# Tuning a minibinder against a fungal peptidase

Target, peptidase C15 (pyroglutamyl peptidase I-like protein) from Auriculariales sp. MPI-PUGE-AT-0066: MPPTAHRDIYVLITGYGPFFSTTHNPSYYAAKPLNRTQISLPGGRITIHLTVIEVQAPIARPAPGPARPPASVTDAPSPPAGGYDFIFHLGQGRAGAFYVETLGHQTGYNQQDVNGELAPVMDIKEAGKVLRGAGKRYQDCESVLRTGIEVGKLVKHLKLTDDKVLQSHDAGRYLCDFIFYCSLAEAQLAKEEQRAQSARKVLFMHVPPAGLPHTLDEMTQMIRHVVSWVVIDHIDN

Starting binder, 71 residues: MTPLERLRRRARALADDALRASEAAGEPPQNFYPFLESEVDEDGNVYAIEIELDRDGNVTYTEYDITEVYR

Co-folded model of the target and the binder:
């Protein structure tokens, strides 16, 4: 009899395509080589299956329902039957370091998106003021949603090999913050509505612009390190 | 006008638009770090500008030579 069964873990990684005249957005292009690849963890019991998709930045007029942050993609492969165990969102951030985000904001989205459109109006009565944010589907979720991943522990681990990793408590109240919040809210609703047997993990990391200072290949390896750590520490326990 | 001069103009316009949007909304500026790239200039160089807009409305522009990324 085998002592433990082999376990397949499914991870979705999202990154942005061209944005603000950037020809090669590092968030997608650093992740792209990982698409349809696998990570075999030490001991051979766990295989991590990686799917990478390019997402658009559709902050205004979001599609209704649970498909909002991850579903703005064409040609994506069919998700696994049980869904993804971990959704890892990437976006281009400031030069100098990786920033691992701890939380997303429901409201405060006042900038136009690439199509010149504003975030949806929320029906939230804070001092009678109507705010713009993640849309009506998520209006009953908390104003701040936190990842269930221990970011401080992750960053400490990553710094063993790369000191240019920091945690962040403000993803910017724009496209990156928006997708992070919506993905966290969707995971919460799916569990509450019993559409998923276990809560999926969600994380957002900002990657620096290519060459400032990391190469795309160095960023690809960082993405692999984060995925492996999250699976070991938070999914396979 | 050189590609770098056009890039500087685009960066300023974008920052100005963001500040106006924040003022119109009656809210502090969002934490917003757009990264803009130039066209290739006649010498084959490519530049970028990183814009930092803090919640007090201060704008910082940082210029980079990113030619090596494109080689």
């Amino acid at each position: 009899m085998p002592p433990t069964a082999h376990r397949d873990i499914y991870v979705l990684i999202t990154g942005y395509g061209p944005f603000f005249s950037t020809t090669h957005n590092p968030s997608y292009y650093a992740a792209k080589p990982l698409n349809r690849t696998q990570i075999s963890l030490p001991g051979g019991r766990i295989t991590i299956h990686l799917t990478v998709i390019e997402v658009q930045a559709p902050i205004a007029r979001p599609a209704p329902g649970p498909a909002r942050p991850p579903a703005s993609v064409t040609d994506a492969p069919s998700p696994p039957a049980g869904g993804y165990d971990f959704i890892f969102h990437l976006g281009q951030g400031r030069a100098g370091a990786f920033y691992v985000e701890t939380l997303g904001h429901q409201t405060g989205y006042n900038q136009q998106d690439v199509n010149g459109e504003l975030a949806p109006v929320m029906d939230i009565k804070e001092a009678g003021k109507v705010l713009r944010g993640a849309g009506k589907r998520y209006q009953d979720c908390e104003s701040v949603l936190r990842t269930g991943i221990e970011v401080g522990k992750l960053v400490k681990h990553l710094k063993l090999t790369d000191d240019k990793v920091l945690q962040s408590h403000d993803a910017g109240r724009y496209l990156c913050d928006f997708i992070f919040y919506c993905s966290l809210a969707e995971a919460q609703l799916a569990k509450e509505e019993q559409r998923a047997q276990s809560a999926r993990k969600v994380l957002f990391m900002h990657v620096p612009p290519a060459g400032l200072p990391h190469t795309l290949d160095e960023m690809t390896q960082m993405i692999r390190h984060v995925v492996s750590w999250v699976v070991i520490d938070h999914i396979d326990n | 006008m050189t590609p770098l001069e056009r890039l500087r103009r685009r960066a300023r316009a974008l920052a100005d638009d963001a500040l106006r949007a924040s003022e119109a909304a009656g809210e502090p500026p969002q934490n917003f770090y757009p990264f803009l790239e130039s066209e290739v200039d006649e010498d084959g160089n490519v530049y970028a500008i990183e814009i930092e807009l803090d919640r007090d409305g201060n704008v910082t522009y940082t210029e980079y030579d990113i030619t090596e990324v494109y080689r």

The site is mostly loops, around target Phe20 to Thr23, Gln92 to Ala95, Gly108 to Gln111, Asp170 to Tyr174 and Pro209 to Leu212. All structures and binding effects here are computed, not measured. Each step swaps binder residues in the parent sequence, meaning the best design so far.

## The helix and the loop after it

Step 1. Leu14, in the binder's helix, rests against target Phe20. Could L14F give a tighter hold?

Prediction: Yes, tighter, and Phe14 is kept. It makes no steady target contact, so the interface does not explain the gain.

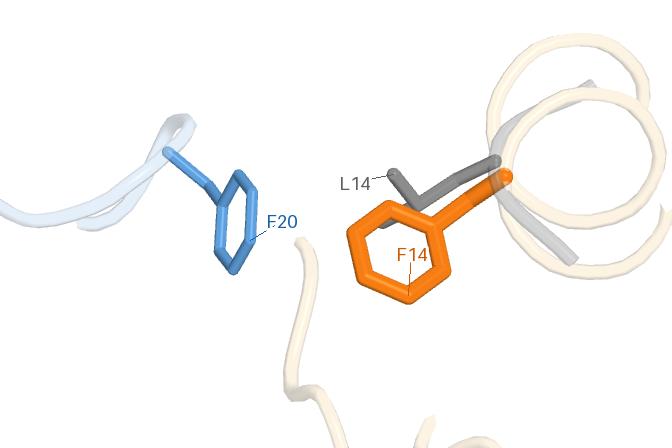
L14F near target Phe20, with the old side chain gray, the new one orange and target residues blue. Dashes in these pictures mark polar contacts in a single prediction; the description keeps to bonds found in a majority of the models.

Step 2. Loop residue Gln30 hydrogen-bonds to the target backbone at Gly108, Gln111 and Arg173. Would you say Q30Y hurts or helps?

Prediction: It hurts badly. Tyr30 touches and hydrogen-bonds to target Arg173 alone; its ring may be too bulky here.

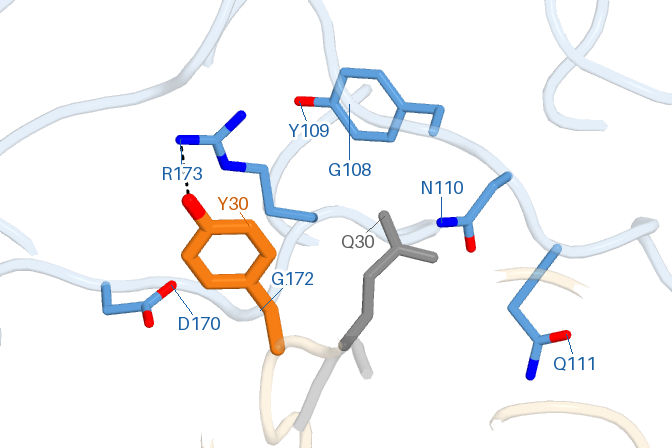
Q30Y among target Gly108 to Gln111 and Arg173.

Step 3. Q30P replaces the same hydrogen-bonding glutamine: gain, loss or wash?

Prediction: A gain, and Pro30 stays. It gives up those bonds and leans on target Gln111, which binder Ser22 now hydrogen-bonds to. Compact, rigid proline may steady the loop.

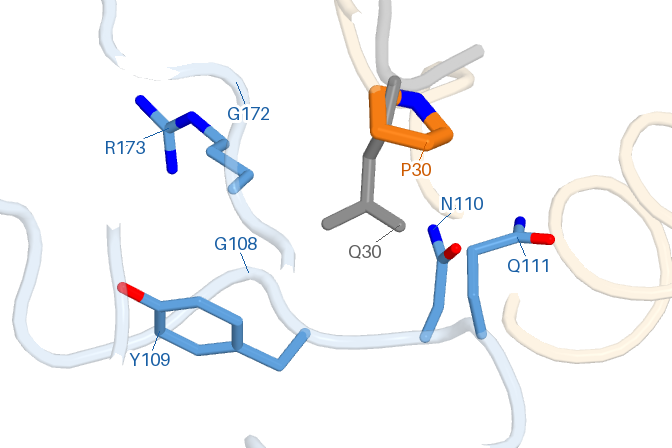
Q30P among target Gly108 to Gln111 and Arg173.

Step 4. Glu27, in the same loop, grazes target Gly108, Asn110, Lys129 and Leu131. Could E27P tighten the hold?

Prediction: No, it is far looser. Pro27 has no steady contact, and binder Pro30 leaves target Gln111. Losing a flexible acid near target Lys129 may be costly.

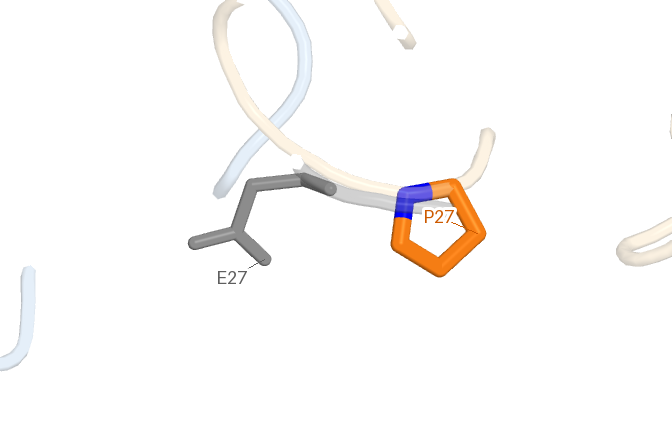
E27P, with the old binder laid onto the new pose and no target residue close enough to draw.

## The first strand and neighboring segments

Step 5. Glu37, on the binder's first strand, lies against target Ser21. Does E37M hurt or help?

Prediction: It hurts considerably. Met37 settles on target Thr22 instead. A greasy side chain probably suits this hydroxyl-bearing patch poorly.

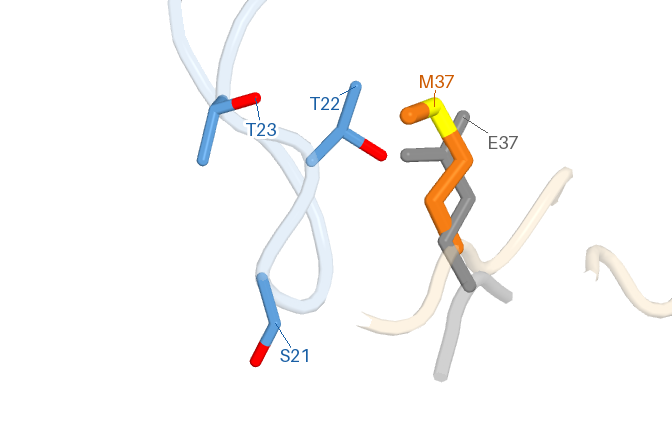
E37M beside target Ser21, Thr22 and Thr23.

Step 6. Helix residue Ser22 hydrogen-bonds to target Asn110 and Gln111, while loop residue Tyr33 bonds to and lies against target Arg94. A quick check on S22A with Y33F: gain, loss or wash?

Prediction: A wash, so the parent sequence stands. Ala22 loses contact, while Phe33 still covers target Arg94. Neither hydroxyl seems essential, though the paired swaps could mask each other.

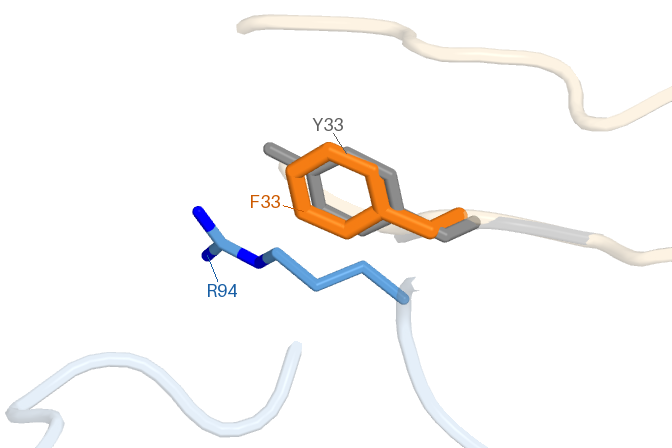
Y33F beside target Arg94.

Step 7. Helix residue Ala21 brushes target Asn110 and Gln111, and Glu27 skims the patch around target Lys129. Could A21S with E27F tighten the hold?

Prediction: No, it loosens greatly. Phe27 presses on target Asn110, Lys129 and Leu131, while Ser21 only brushes target Gln111. Neither swap is isolated, but losing Glu27 is again a suspect.

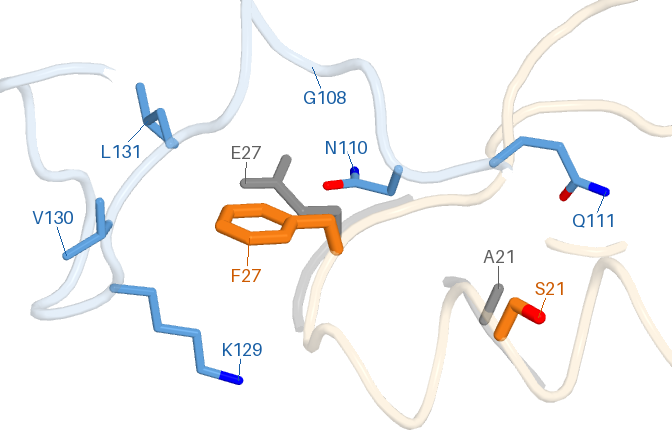
E27F and A21S near target Asn110, Gln111, Lys129 and Leu131.

Step 8. Strand residue Phe35 nestles against target Gln92, Pro209 and Leu212. Would you say F35L hurts or helps?

Prediction: Neither, and Phe35 remains. Leu35 reaches only target Pro209, which suggests that a smaller hydrophobic group suffices.

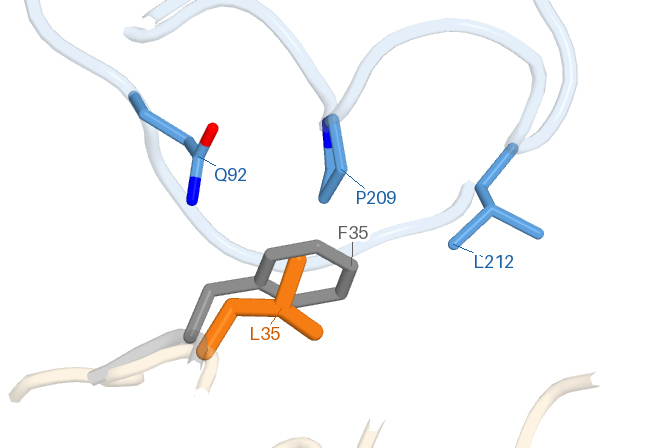
F35L beside target Gln92, Pro209 and Leu212.

Step 9. E37N changes the glutamate resting on target Ser21: gain, loss or wash?

Prediction: A wash, and it is not kept. Asn37 only grazes target Ser21 and Thr22. Set beside methionine, it suggests that polarity matters more here than charge.

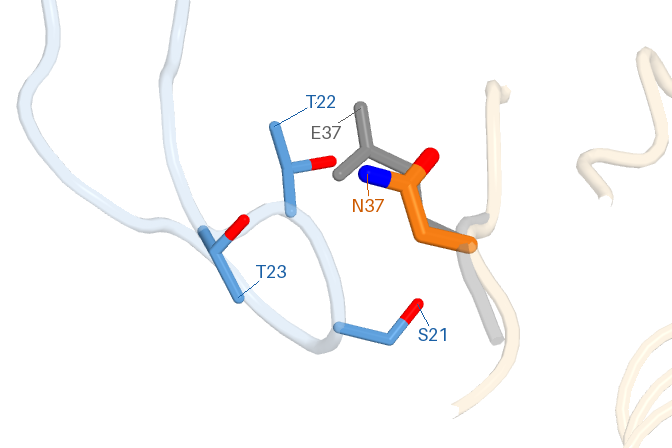
E37N beside target Ser21, Thr22 and Thr23.

## The sheet and the loops flanking it

Step 10. Glu50, on the second strand, lies against target Arg94 and hydrogen-bonds to the backbone of target Ala95. Could E50Q give a tighter hold?

Prediction: Yes, and Gln50 joins the parent sequence. It preserves both contacts, and binder Glu52 forms a salt bridge with target Arg94. An amide may suit the backbone better, since it can both donate and accept hydrogen bonds.

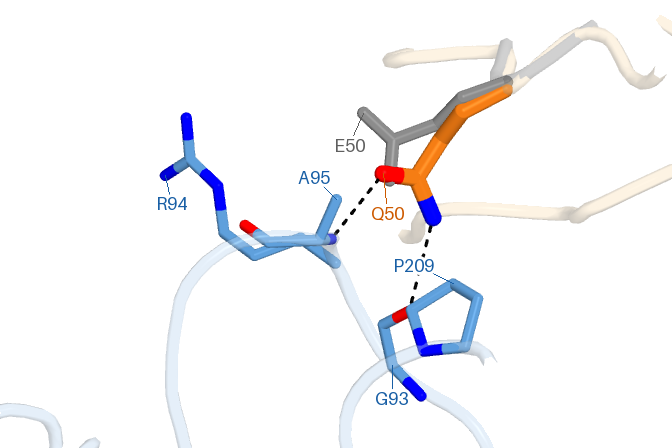
E50Q beside target Gly93, Arg94, Ala95 and Pro209.

Step 11. Loop residue Glu39 has no steady target contact. Does E39P hurt or help?

Prediction: Neither, so Glu39 stays. Pro39 also stands clear of the target, probably explaining the indifference.

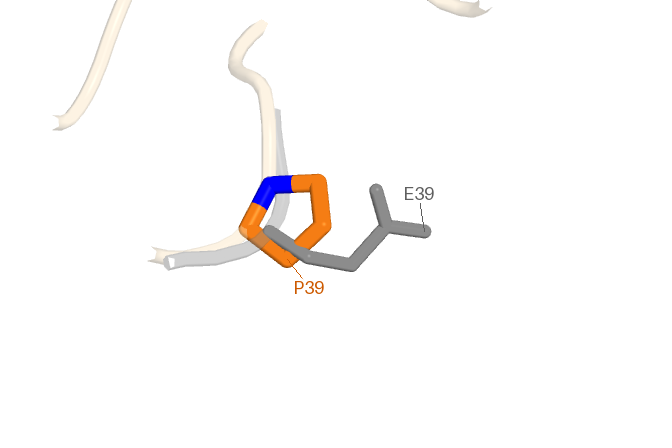
E39P, with no target residue close enough to draw.

Step 12. Loop residue Phe32 sits against target Tyr174. A quick check on F32I: gain, loss or wash?

Prediction: A wash, leaving the parent sequence unchanged. Ile32 touches target Gly172 and Tyr174, and binder Asn31 gains a backbone bond to that glycine. An aromatic ring appears optional.

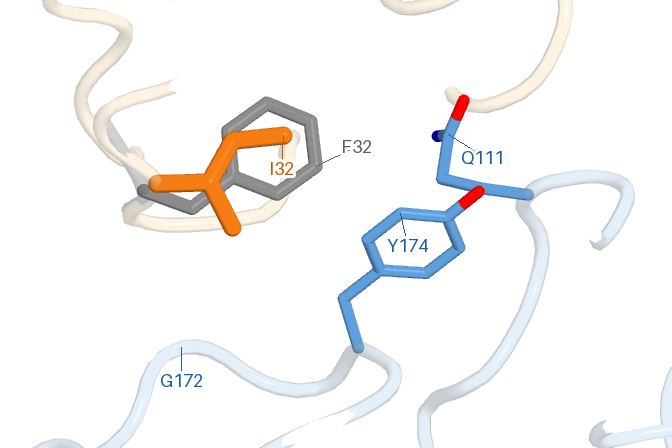
F32I near target Gln111, Gly172 and Tyr174.

Step 13. Tyr33 lies along target Arg94. Could Y33K tighten the hold?

Prediction: No, the hold stays similar and Tyr33 remains. Lys33 also lies along the arginine despite their like charges, perhaps using its hydrocarbon stem.

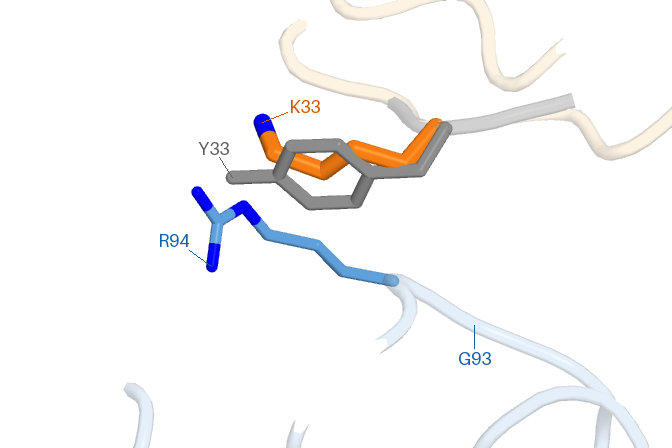
Y33K beside target Gly93 and Arg94.

Step 14. Phe32 touches target Tyr174, and strand residue Glu52 forms a salt bridge with target Arg94. Would you say F32I with E52H hurts or helps?

Prediction: It helps, and both are kept. Ile32 meets target Gly172 and Tyr174, while His52 has no steady contact. Binder Ser22 and Pro28 gain hydrogen bonds to target Asn110, and binder Asn31 to target Asp170. Since F32I alone was neutral, E52H probably contributes, alone or in combination, by an unclear route.

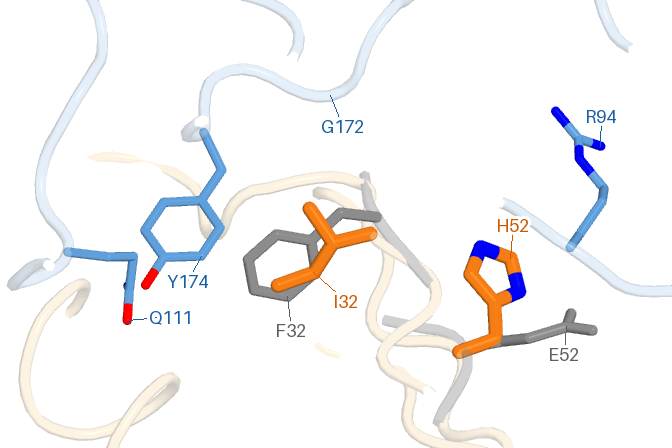
F32I and E52H near target Arg94, Gly172 and Tyr174.

## Facing target Asn110 and Arg173

Step 15. The backbone of loop residue Pro28 bonds to target Asn110, while Arg55, in another loop, touches the like-charged target Arg173. P28H with R55K: gain, loss or wash?

Prediction: A loss. His28 meets target Arg173, and Lys55 forms a salt bridge with target Asp170. Binder residues 22 and 28 lose their bonds to target Asn110, which may outweigh the bridge, though neither swap can be singled out.

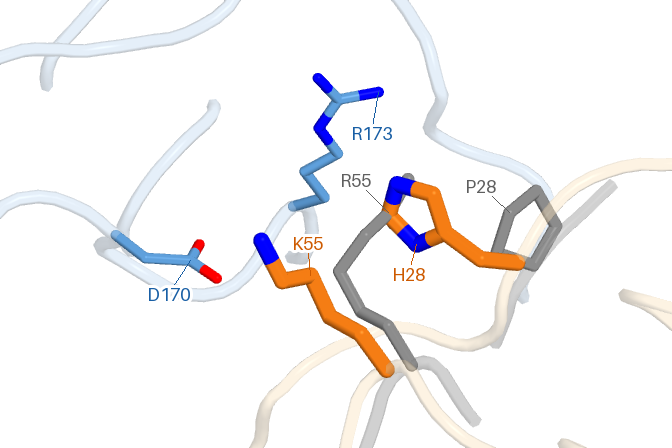
R55K and P28H near target Asp170 and Arg173.

Step 16. Pro30 leans on target Gln111. Could P30H give a tighter hold?

Prediction: No, a much looser one. His30 bonds to the target backbone at Gly108, Asn110 and Arg173, but binder Ala18 and Ser22 lose their hydrogen bonds to the target. As with tyrosine, an aromatic ring may crowd this spot.

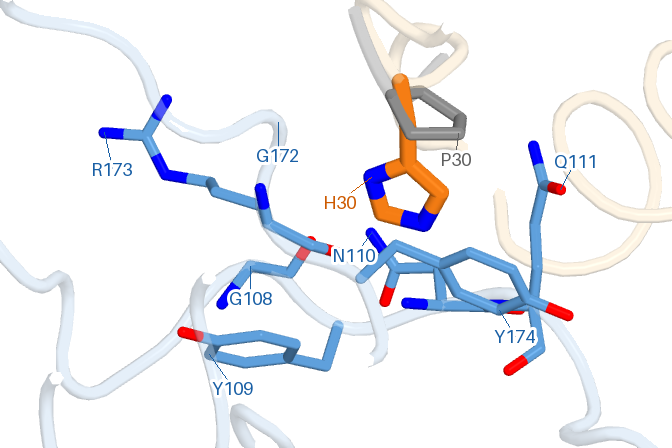
P30H among target Gly108 to Gln111 and Arg173.

Step 17. Helix residue Ala25 just reaches target Asn110. Does A25G hurt or help?

Prediction: It hurts. Gly25 loses that light contact, and glycine's flexibility may also weaken the helix.

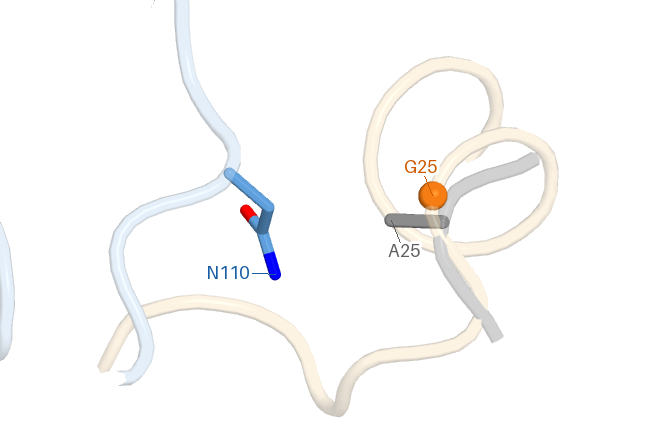
A25G beside target Asn110.

## The whole interface

The best design comes from step 14 and carries L14F, Q30P, F32I, E50Q and E52H. It is predicted to bind far better than the start, with a confidently modelled interface.

Final binder: MTPLERLRRRARAFADDALRASEAAGEPPPNIYPFLESEVDEDGNVYAIQIHLDRDGNVTYTEYDITEVYR

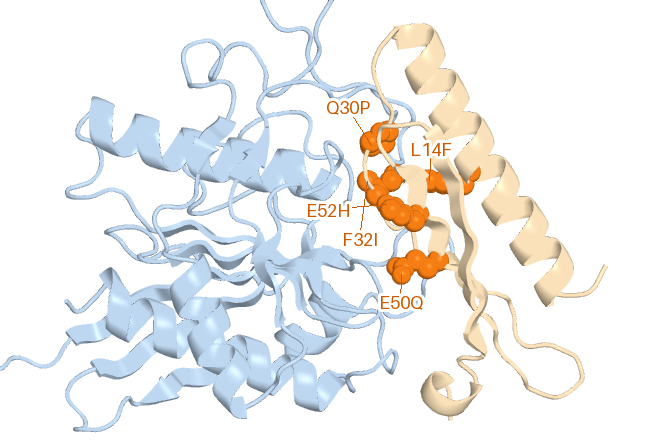
The final complex, with the target pale blue, the binder pale orange and side chains that differ from the start as orange spheres.

## What this target wants

The predictions favor a compact binder loop, with proline at 30, beside target Asn110 and Gln111, which take hydrogen bonds from binder Ala18, Ser22 and Pro28. Binder Asn31 bonds to target Asp170 and Gly172. Hydrophobic side chains suit binder position 32, against target Tyr174, and position 35, against target Pro209, and neither needs to be aromatic.

They also favor a polar residue at binder position 37, beside target Ser21 and Thr22, and glutamine at 50, against the target backbone around Arg94. Binder position 33 accepts varied long side chains along that arginine. Phe14, and His52 together with Ile32, are preferred although positions 14 and 52 make no steady contact.

The computed results argue against tyrosine or histidine at binder position 30, methionine at 37, glycine at 25 and, less certainly, any replacement of Glu27. Extra contacts or a new salt bridge do not by themselves promise a better predicted hold.